# Side-chain substitutions in a minibinder against LptC

The target is the LPS export ABC transporter periplasmic protein LptC from a candidate division WOR-3 bacterium.

Target sequence: MRAGRRIANCIIGVLSSAFLACSDKPVCGPNPVLPNQEVDAFTLHESSSGKRLYTLEAQRAYVYDPAQRVDVTGLRVLFYDEVGGVNSTLVADEGSIHSKNEDLVARGQVVVRTSDSTVLRTDSLAWSNQRRLVRTDADLVIETPRGRIEGKGLTADAGLTKIDILSPVQGTSDYDFETGK

Starting binder sequence: MEIKVFYRDEDGNIVELPEEDWEIDENGDFIPPPNVEPVKLSDLPDTEDATLILPARINGRTRYIEVKRLRRLQ

Modelled complex:
């Protein structure tokens, strides 16, 4: 009795056929995963105990409710200090936000600028909201008025006041860096 | 241009916060009402002509989401 439709049998997982999919099961495959919603000018503000923590802005966002994920383009994040001033700003071409814990992965021409003119550039940077730390395994460059350092792999606070570069490659600086090897 | 604020009350109902009850802090940031849960964007109808603000305040942590156009895709 499964004849007809299953038909597909197959492979369907793949097949069913006119839509596309993907396995030897009913599938065809499921449709490609699509977002539930699209929004323009997405902004997320968060504070704790009356103190601002961050403001995240994006030009466009795509919401994936089952996955508890928001993917964004045109990303900008303001991180605040204890007195409400902007401690640093992150910009990136795109990002992914985990809705439950507000962890962020920023990707594409990531730049972090601090209020004391430190600039971090990398291709990818993860923010752990629980730990209040940024991290990357990618190549990076840090520039300050006093010097420039290149490396691979980093952990730091959002203000870039304590920076741990895992594999420094080249640099001139009077920073007090720790090489985490 | 119209601004609408929605929250989820303790019974789970989606409720609009009237403008007379809005609070803004000295930084210009929206202050969510106490003990409100966020409205999921998926629970809202499409909008083209309004800015939606979705506050939440739970366990001393507050946040709000602001979006300008919301369109359901599936």
């Amino acid at each position: 009795m499964r004849a007809g439709r299953r038909i597909a049998n197959c492979i369907i997982g793949v097949l069913s056929s006119a839509f596309l999919a993907c396995s030897d099961k009913p599938v065809c495959g499921p449709n490609p995963v699509l977002p539930n919603q699209e929004v323009d000018a997405f902004t997320l503000h968060e504070s704790s105990s009356g103190k601002r923590l961050y403001t995240l802005e994006a030009q466009r966002a795509y919401v994936y409710d089952p996955a508890q994920r928001v993917d964004v383009t045109g990303l900008r994040v303001l991180f605040y200090d204890e007195v409400g001033g902007v401690n640093s700003t992150l910009v990136a071409d795109e990002g992914s936000i985990h809705s439950k814990n507000e962890d962020l992965v920023a990707r594409g021409q990531v730049v972090v600028r601090t209020s004391d003119s430190t600039v971090l550039r990398t291709d990818s940077l993860a923010w752990s909201n629980q730990r209040r730390l940024v991290r990357t395994d990618a190549d990076l460059v840090i520039e300050t008025p006093r010097g420039r350092i290149e490396g691979k792999g980093l952990t730091a606070d959002a203000g870039l006041t304590k920076i741990d570069i895992l594999s420094p490659v080249q640099g001139t600086s009077d920073y007090d860096f720790e090489t985490g090897k | 241009m119209e601004i609408k604020v929605f929250y989820r009350d303790e019974d789970g109902n989606i409720v609009e916060l009237p403008e007379e009850d809005w609070e803004i802090d000295e930084n210009g940031d929206f202050i969510p009402p106490p003990n409100v849960e966020p409205v999921k964007l998926s629970d809202l109808p499409d909008t083209e002509d309004a800015t939606l603000i979705l506050p939440a305040r739970i366990n001393g942590r507050t946040r709000y989401i602001e979006v300008k156009r919301l369109r359901r895709l599936q």

All structures and changes in binding described here are computational predictions, not experimental observations.

## Round 1: E66N

If E66N is tested, it is predicted to come out far behind the starting design. Binder Glu66 lies in the fifth strand and pairs its backbone with target Thr43. With the shorter, neutral asparagine, the binder has no reliable placement on the target. Asparagine can make the same backbone bond, so that contact does not explain the loss. Glu66 stays.

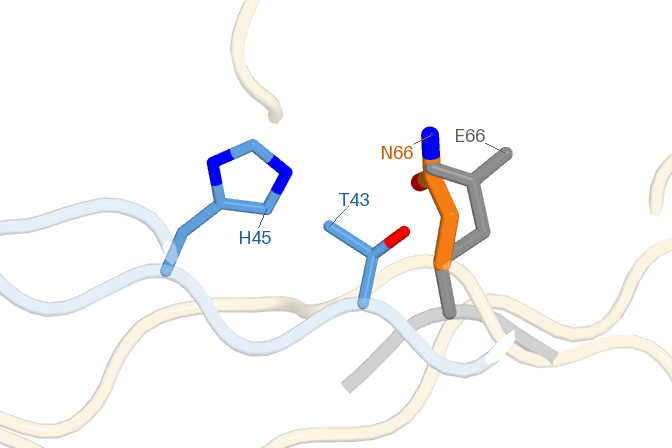
E66N near target Thr43 and His45, overlaid on the earlier pose, with the old side chain gray, the new one orange and target residues blue. Each close-up shows one of several predicted models, with close polar atoms joined by dashes; a bond that most other predictions lack is treated as absent in the text.

## Round 2: E66R

Introducing E66R into the binder is predicted to decrease its affinity sharply. The substitution reverses the charge opposite target Thr43, and no dependable complex emerges. Glutamate has no salt bridge to lose here, so the cause is unclear. The starting design is retained.

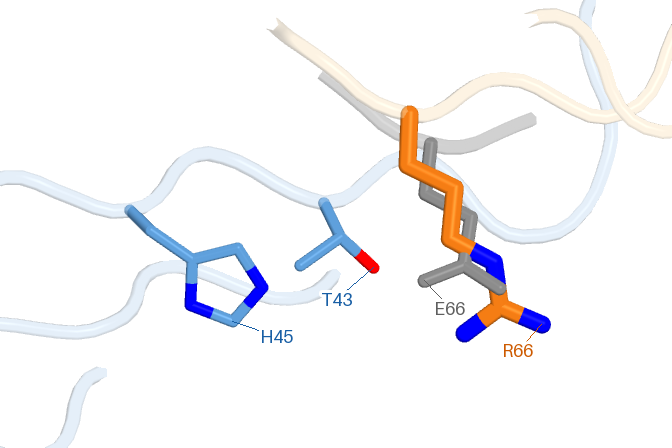
E66R beside target Thr43 and His45.

## Round 3: L41K

Following L41K, predicted binding is greatly reduced. Binder Leu41, in a loop, hydrogen bonds through its backbone to target Gln37, whereas the lysine variant has no well-defined binding mode. The leucine side chain may support the loop through hydrophobic packing, a role poorly suited to a charged residue. Leucine is kept.

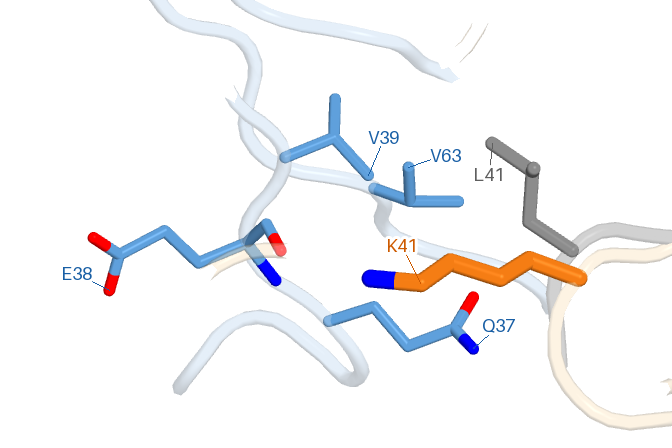
L41K superimposed on the earlier pose, with target Gln37, Glu38, Val39 and Val63.

## Round 4: L70A

The predicted affinity for L70A is severely compromised. Binder Leu70, in the loop after the fifth strand, rests against target Gln37. Cutting it back to a methyl group leaves the binder's position uncertain, which suggests that its nonpolar bulk matters even against a polar neighbor. The substitution is dropped.

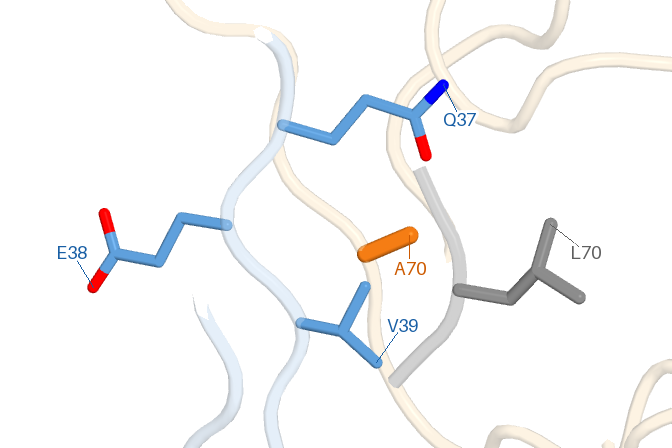
L70A beside target Gln37, Glu38 and Val39.

## Round 5: R71M

If R71M is tested, it is expected to fall far behind the starting design. Binder Arg71, in the same loop, holds target Glu38 by both a backbone hydrogen bond and a salt bridge. Methionine is long but uncharged, and the variant yields no convincing complex. Loss of the ion pair is a plausible cause, and arginine remains.

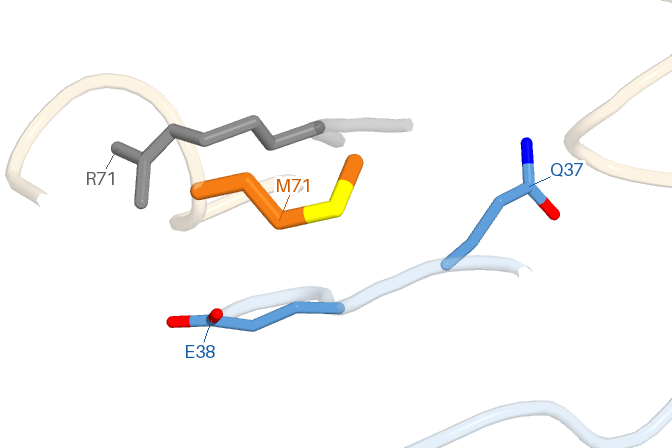
R71M laid over the earlier pose, with target Gln37 and Glu38.

## Round 6: L73H

Introducing L73H greatly decreases the computed affinity. Near the binder's C terminus, Leu73 lies across target Pro35, Asn36, Gln37 and Glu38 and pairs its backbone with Asn36. The histidine variant cannot be placed with confidence, perhaps because a flat, polar ring fits this surface less well than a branched aliphatic group. Leu73 stays.

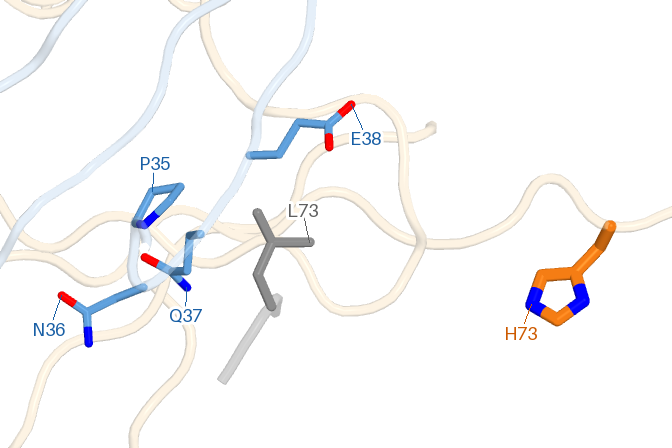
L73H overlaid on the earlier pose, with target Pro35 through Glu38.

## Round 7: Y64M

Following Y64M, modelled binding is much weaker. Binder Tyr64, in the fifth strand, both pairs its backbone with target His45 and leans against that residue. With methionine, the arrangement of the complex is unresolved. An aromatic ring probably offers the histidine a broader, more rigid surface than a flexible thioether does. Tyrosine is retained.

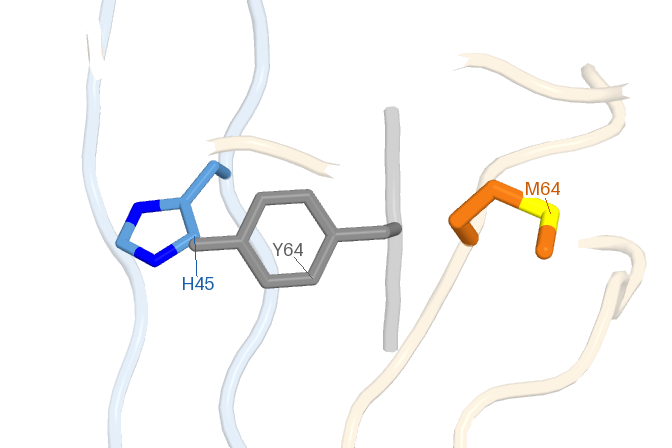
Y64M beside target His45.

## Round 8: E66H

The computed affinity for E66H is heavily compromised. Histidine replaces the glutamate paired with target Thr43, and again no trustworthy complex results. Three chemically different replacements have now fared alike in the starting sequence, so no single side-chain property stands out as the cause. The starting design remains the best so far.

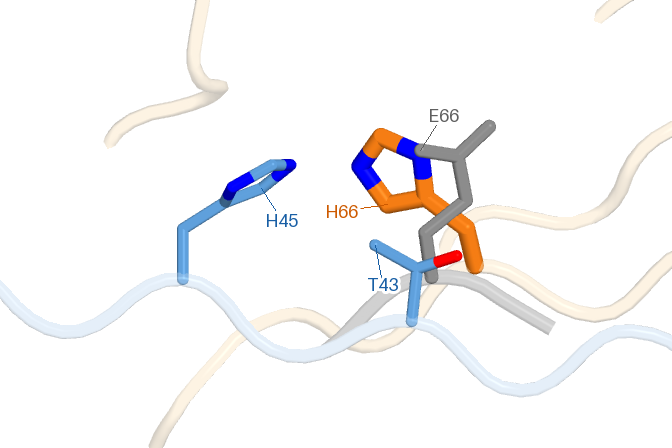
E66H near target Thr43 and His45.

## Round 9: T62S

If T62S is tested, it is predicted to come out ahead of the starting design. Binder Thr62, early in the fifth strand, pairs its backbone with target Ser47 and also forms a further hydrogen bond to it. Serine, which lacks threonine's methyl group, keeps only the backbone pairing. Far away, binder Gln74 stops resting on target Leu34, meets Pro30 and hydrogen bonds to the backbone of Asn31.

The local contacts do not explain the gain, although a smaller side chain may let the strand settle differently. T62S is carried forward.

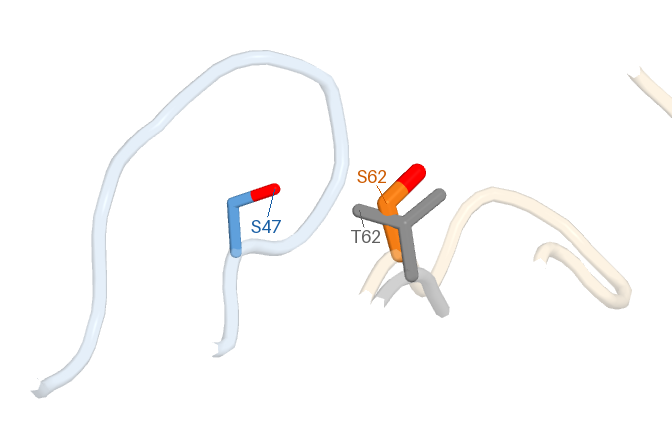
T62S beside target Ser47.

## Round 10: R69V

Introducing R69V into the T62S design is predicted to decrease affinity steeply. Binder Arg69, just past the fifth strand, forms salt bridges with target Glu38 and Asp40, and adds backbone pairing and packing with Asp40. Valine cannot form ion pairs, and the variant has no clear docking position. Attraction to these carboxylates apparently outweighs any repulsion from nearby target Arg60. Arginine is kept.

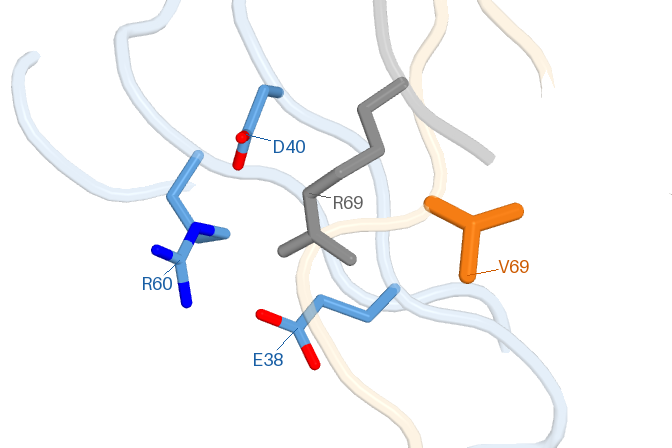
R69V superimposed on the earlier pose, with target Glu38, Asp40 and Arg60.

## Round 11: E66R

Following E66R, now made in the T62S design, predicted binding is enhanced. Binder Arg66 preserves glutamate's backbone pairing with target Thr43 and adds both a hydrogen bond and packing against it, as suits a long side chain tipped with donors. Binder Asp29 gains contact with target His45, and binder Leu70 with target Val39. In exchange, the binder loses Arg63's packing against target Leu44, a hydrogen bond from Tyr64 to target His45, and Arg69's salt bridge to target Glu38.

The same substitution fares very poorly in round 2, and the two variants differ only at position 62. Its effect therefore appears to depend on the rest of the strand. E66R joins T62S.

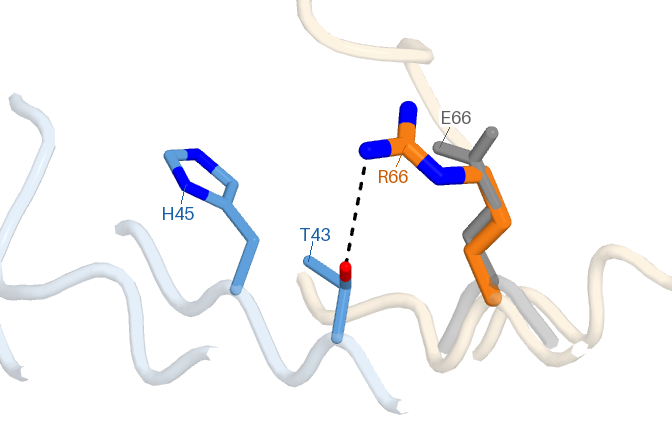
E66R with target Thr43 and His45.

## Round 12: D46S

The predicted affinity for D46S is improved. Neither aspartate nor serine at this binder loop position makes lasting contact with the target. Elsewhere, binder Asp29 loses its salt bridge to target Arg52, and binder Gln74 its packing against target Pro35. These losses do not account for the gain, which may arise indirectly from loop shape or the removal of a negative charge. D46S is carried forward with T62S and E66R.

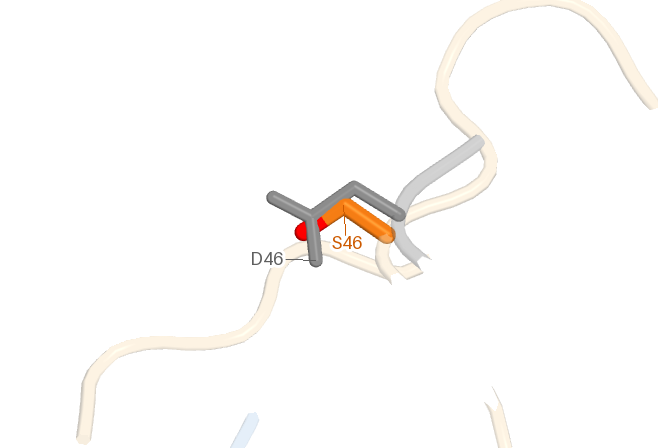
D46S, with no target residue near enough to be drawn.

## Round 13: G60D

If G60D is tested, it is expected to come out about level with the best design so far. Binder Gly60, in the loop leading into the fifth strand, pairs its backbone with target Ser49. Aspartate preserves that bond and adds packing against Ser49. There seems to be room for a side chain but little reward for this one, and glycine stays.

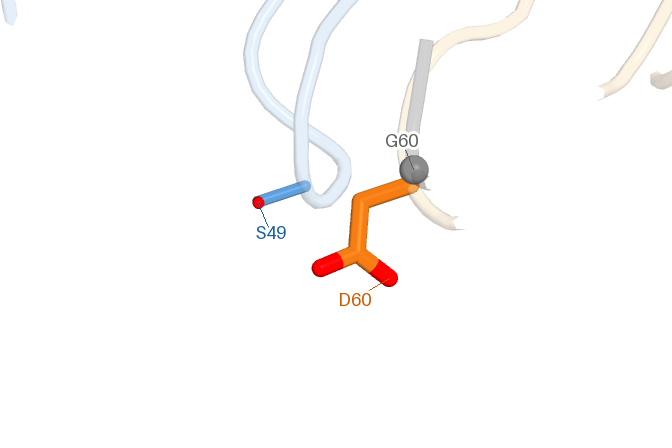
G60D beside target Ser49.

## Round 14: F30Y

Introducing F30Y decreases the modelled affinity. Neither aromatic residue at this binder loop position engages the target steadily, yet the salt bridge from binder Arg63 to target Glu102 disappears. The added hydroxyl may disturb the binder's own packing and so shift the interface indirectly. Phenylalanine is retained.

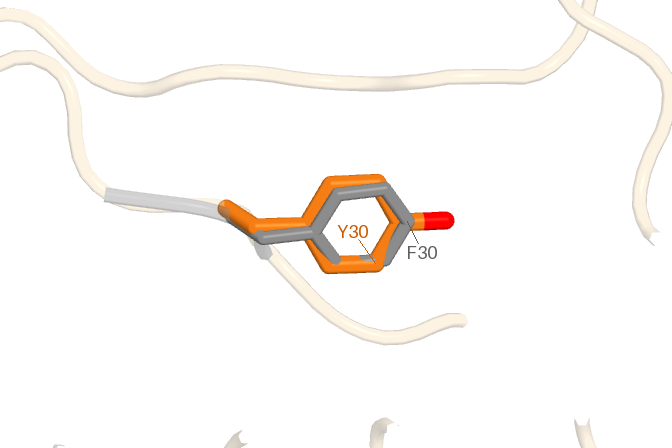
F30Y, with no target residue close enough to show.

## Round 15: K40R

Following K40R, predicted binding is essentially unaltered. Binder Lys40, in a loop, has no persistent target partner, whereas arginine forms a salt bridge with target Asp65. The new attraction may only just repay the cost of desolvating and ordering the side chains. The substitution is not adopted.

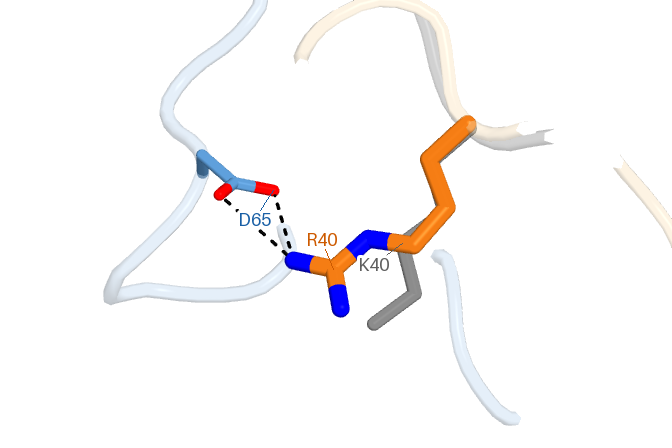
K40R near target Asp65.

## Round 16: D29N

The computed affinity for D29N is about the same as that of the best design so far. Binder Asp29, in a loop, sits against target His45, and the similarly shaped asparagine does likewise, suggesting that this contact needs no charge. Binder Arg66 loses its additional hydrogen bond to target Thr43 without evident net cost. Aspartate stays.

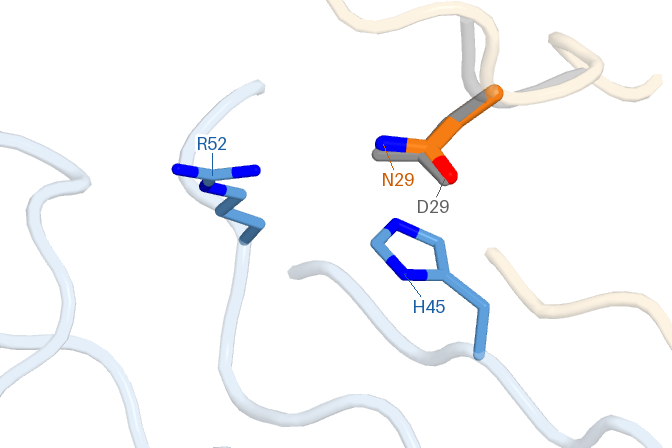
D29N with target His45 and Arg52.

## Round 17: E37Q

If E37Q is tested, it is predicted to finish roughly level with the best design so far. Binder Glu37 lies in the third strand, and neither it nor glutamine makes sustained contact with the target. Its charge seems to matter little, and the change is set aside.

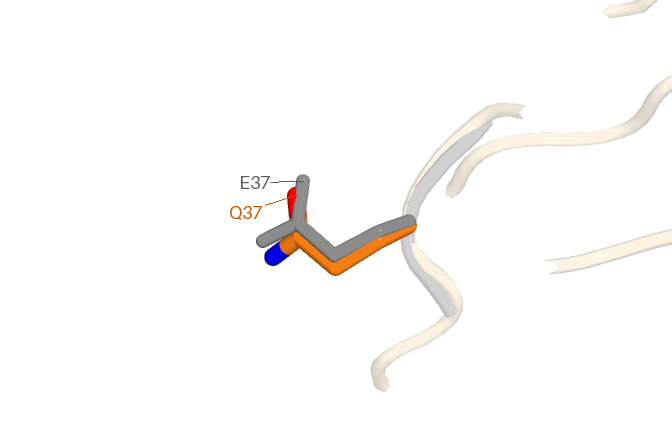
E37Q, with no target residue within drawing distance.

## Round 18: R72Q

Introducing R72Q leaves the predicted affinity practically unchanged. Binder Arg72, in the C-terminal loop, only grazes target Asn36 and Gln37, while glutamine lies against Gln37 and hydrogen bonds to it. Binder Asp29 regains its salt bridge with target Arg52, and binder Leu41 settles against target Gln37. However, binder Ser42 loses its hydrogen bond and packing with target Asp65. Gains and losses may cancel, and Arg72 is kept.

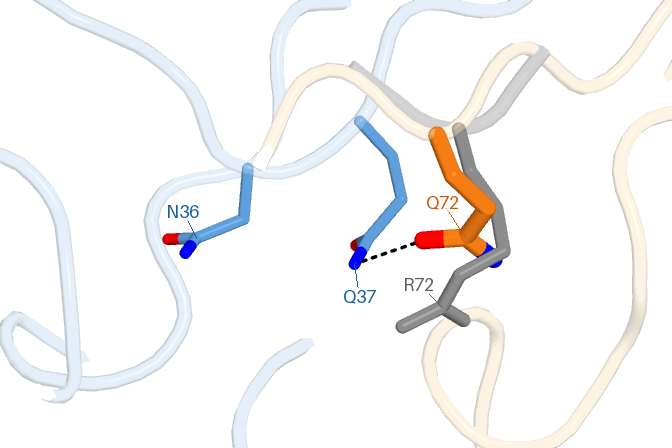
R72Q beside target Asn36 and Gln37.

## The final design

The best design overall carries D46S, T62S and E66R, and is predicted to bind far better than the starting design, with a confidently modelled interface.

Final binder sequence: MEIKVFYRDEDGNIVELPEEDWEIDENGDFIPPPNVEPVKLSDLPSTEDATLILPARINGRSRYIRVKRLRRLQ

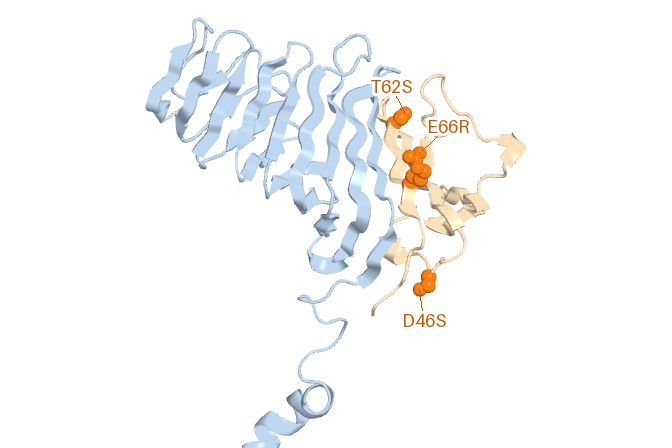
The whole final complex, with the target pale blue, the binder pale orange and the side chains of D46S, T62S and E66R as orange spheres.

## What this target wants from a binder

The predictions favor an extended binder segment, from Gly60 to Leu73, that pairs its backbone with the target from Ser49 back to Asn36. Along it, they favor an aromatic ring at position 64 against target His45, and leucine-sized aliphatic groups at 70 and 73 over target Pro35 to Val39. Binder Ile65 and Val67 cover target Phe42, while binder Arg61 and Arg63 form salt bridges with target Glu46 and Glu102, respectively, though none of these four is varied.

Arginine is preferred at binder positions 69 and 71, beside target Asp40 and Glu38, even though Arg71 no longer shows a salt bridge in the final complex. Serine is preferred to threonine at 62, and arginine at 66 is favored only alongside that serine. Away from the interface, serine is preferred to aspartate at binder position 46.

The predictions argue against shrinking binder Leu70, placing lysine at 41 or histidine at 73, removing the ring at 64, making 69 or 71 hydrophobic, or adding a hydroxyl to Phe30. With Thr62 present, every replacement tried for Glu66 is strongly disfavored. Extra contacts from binder positions 40, 60 and 72 bring no clear predicted gain, so a new contact alone is not enough reason to keep a substitution.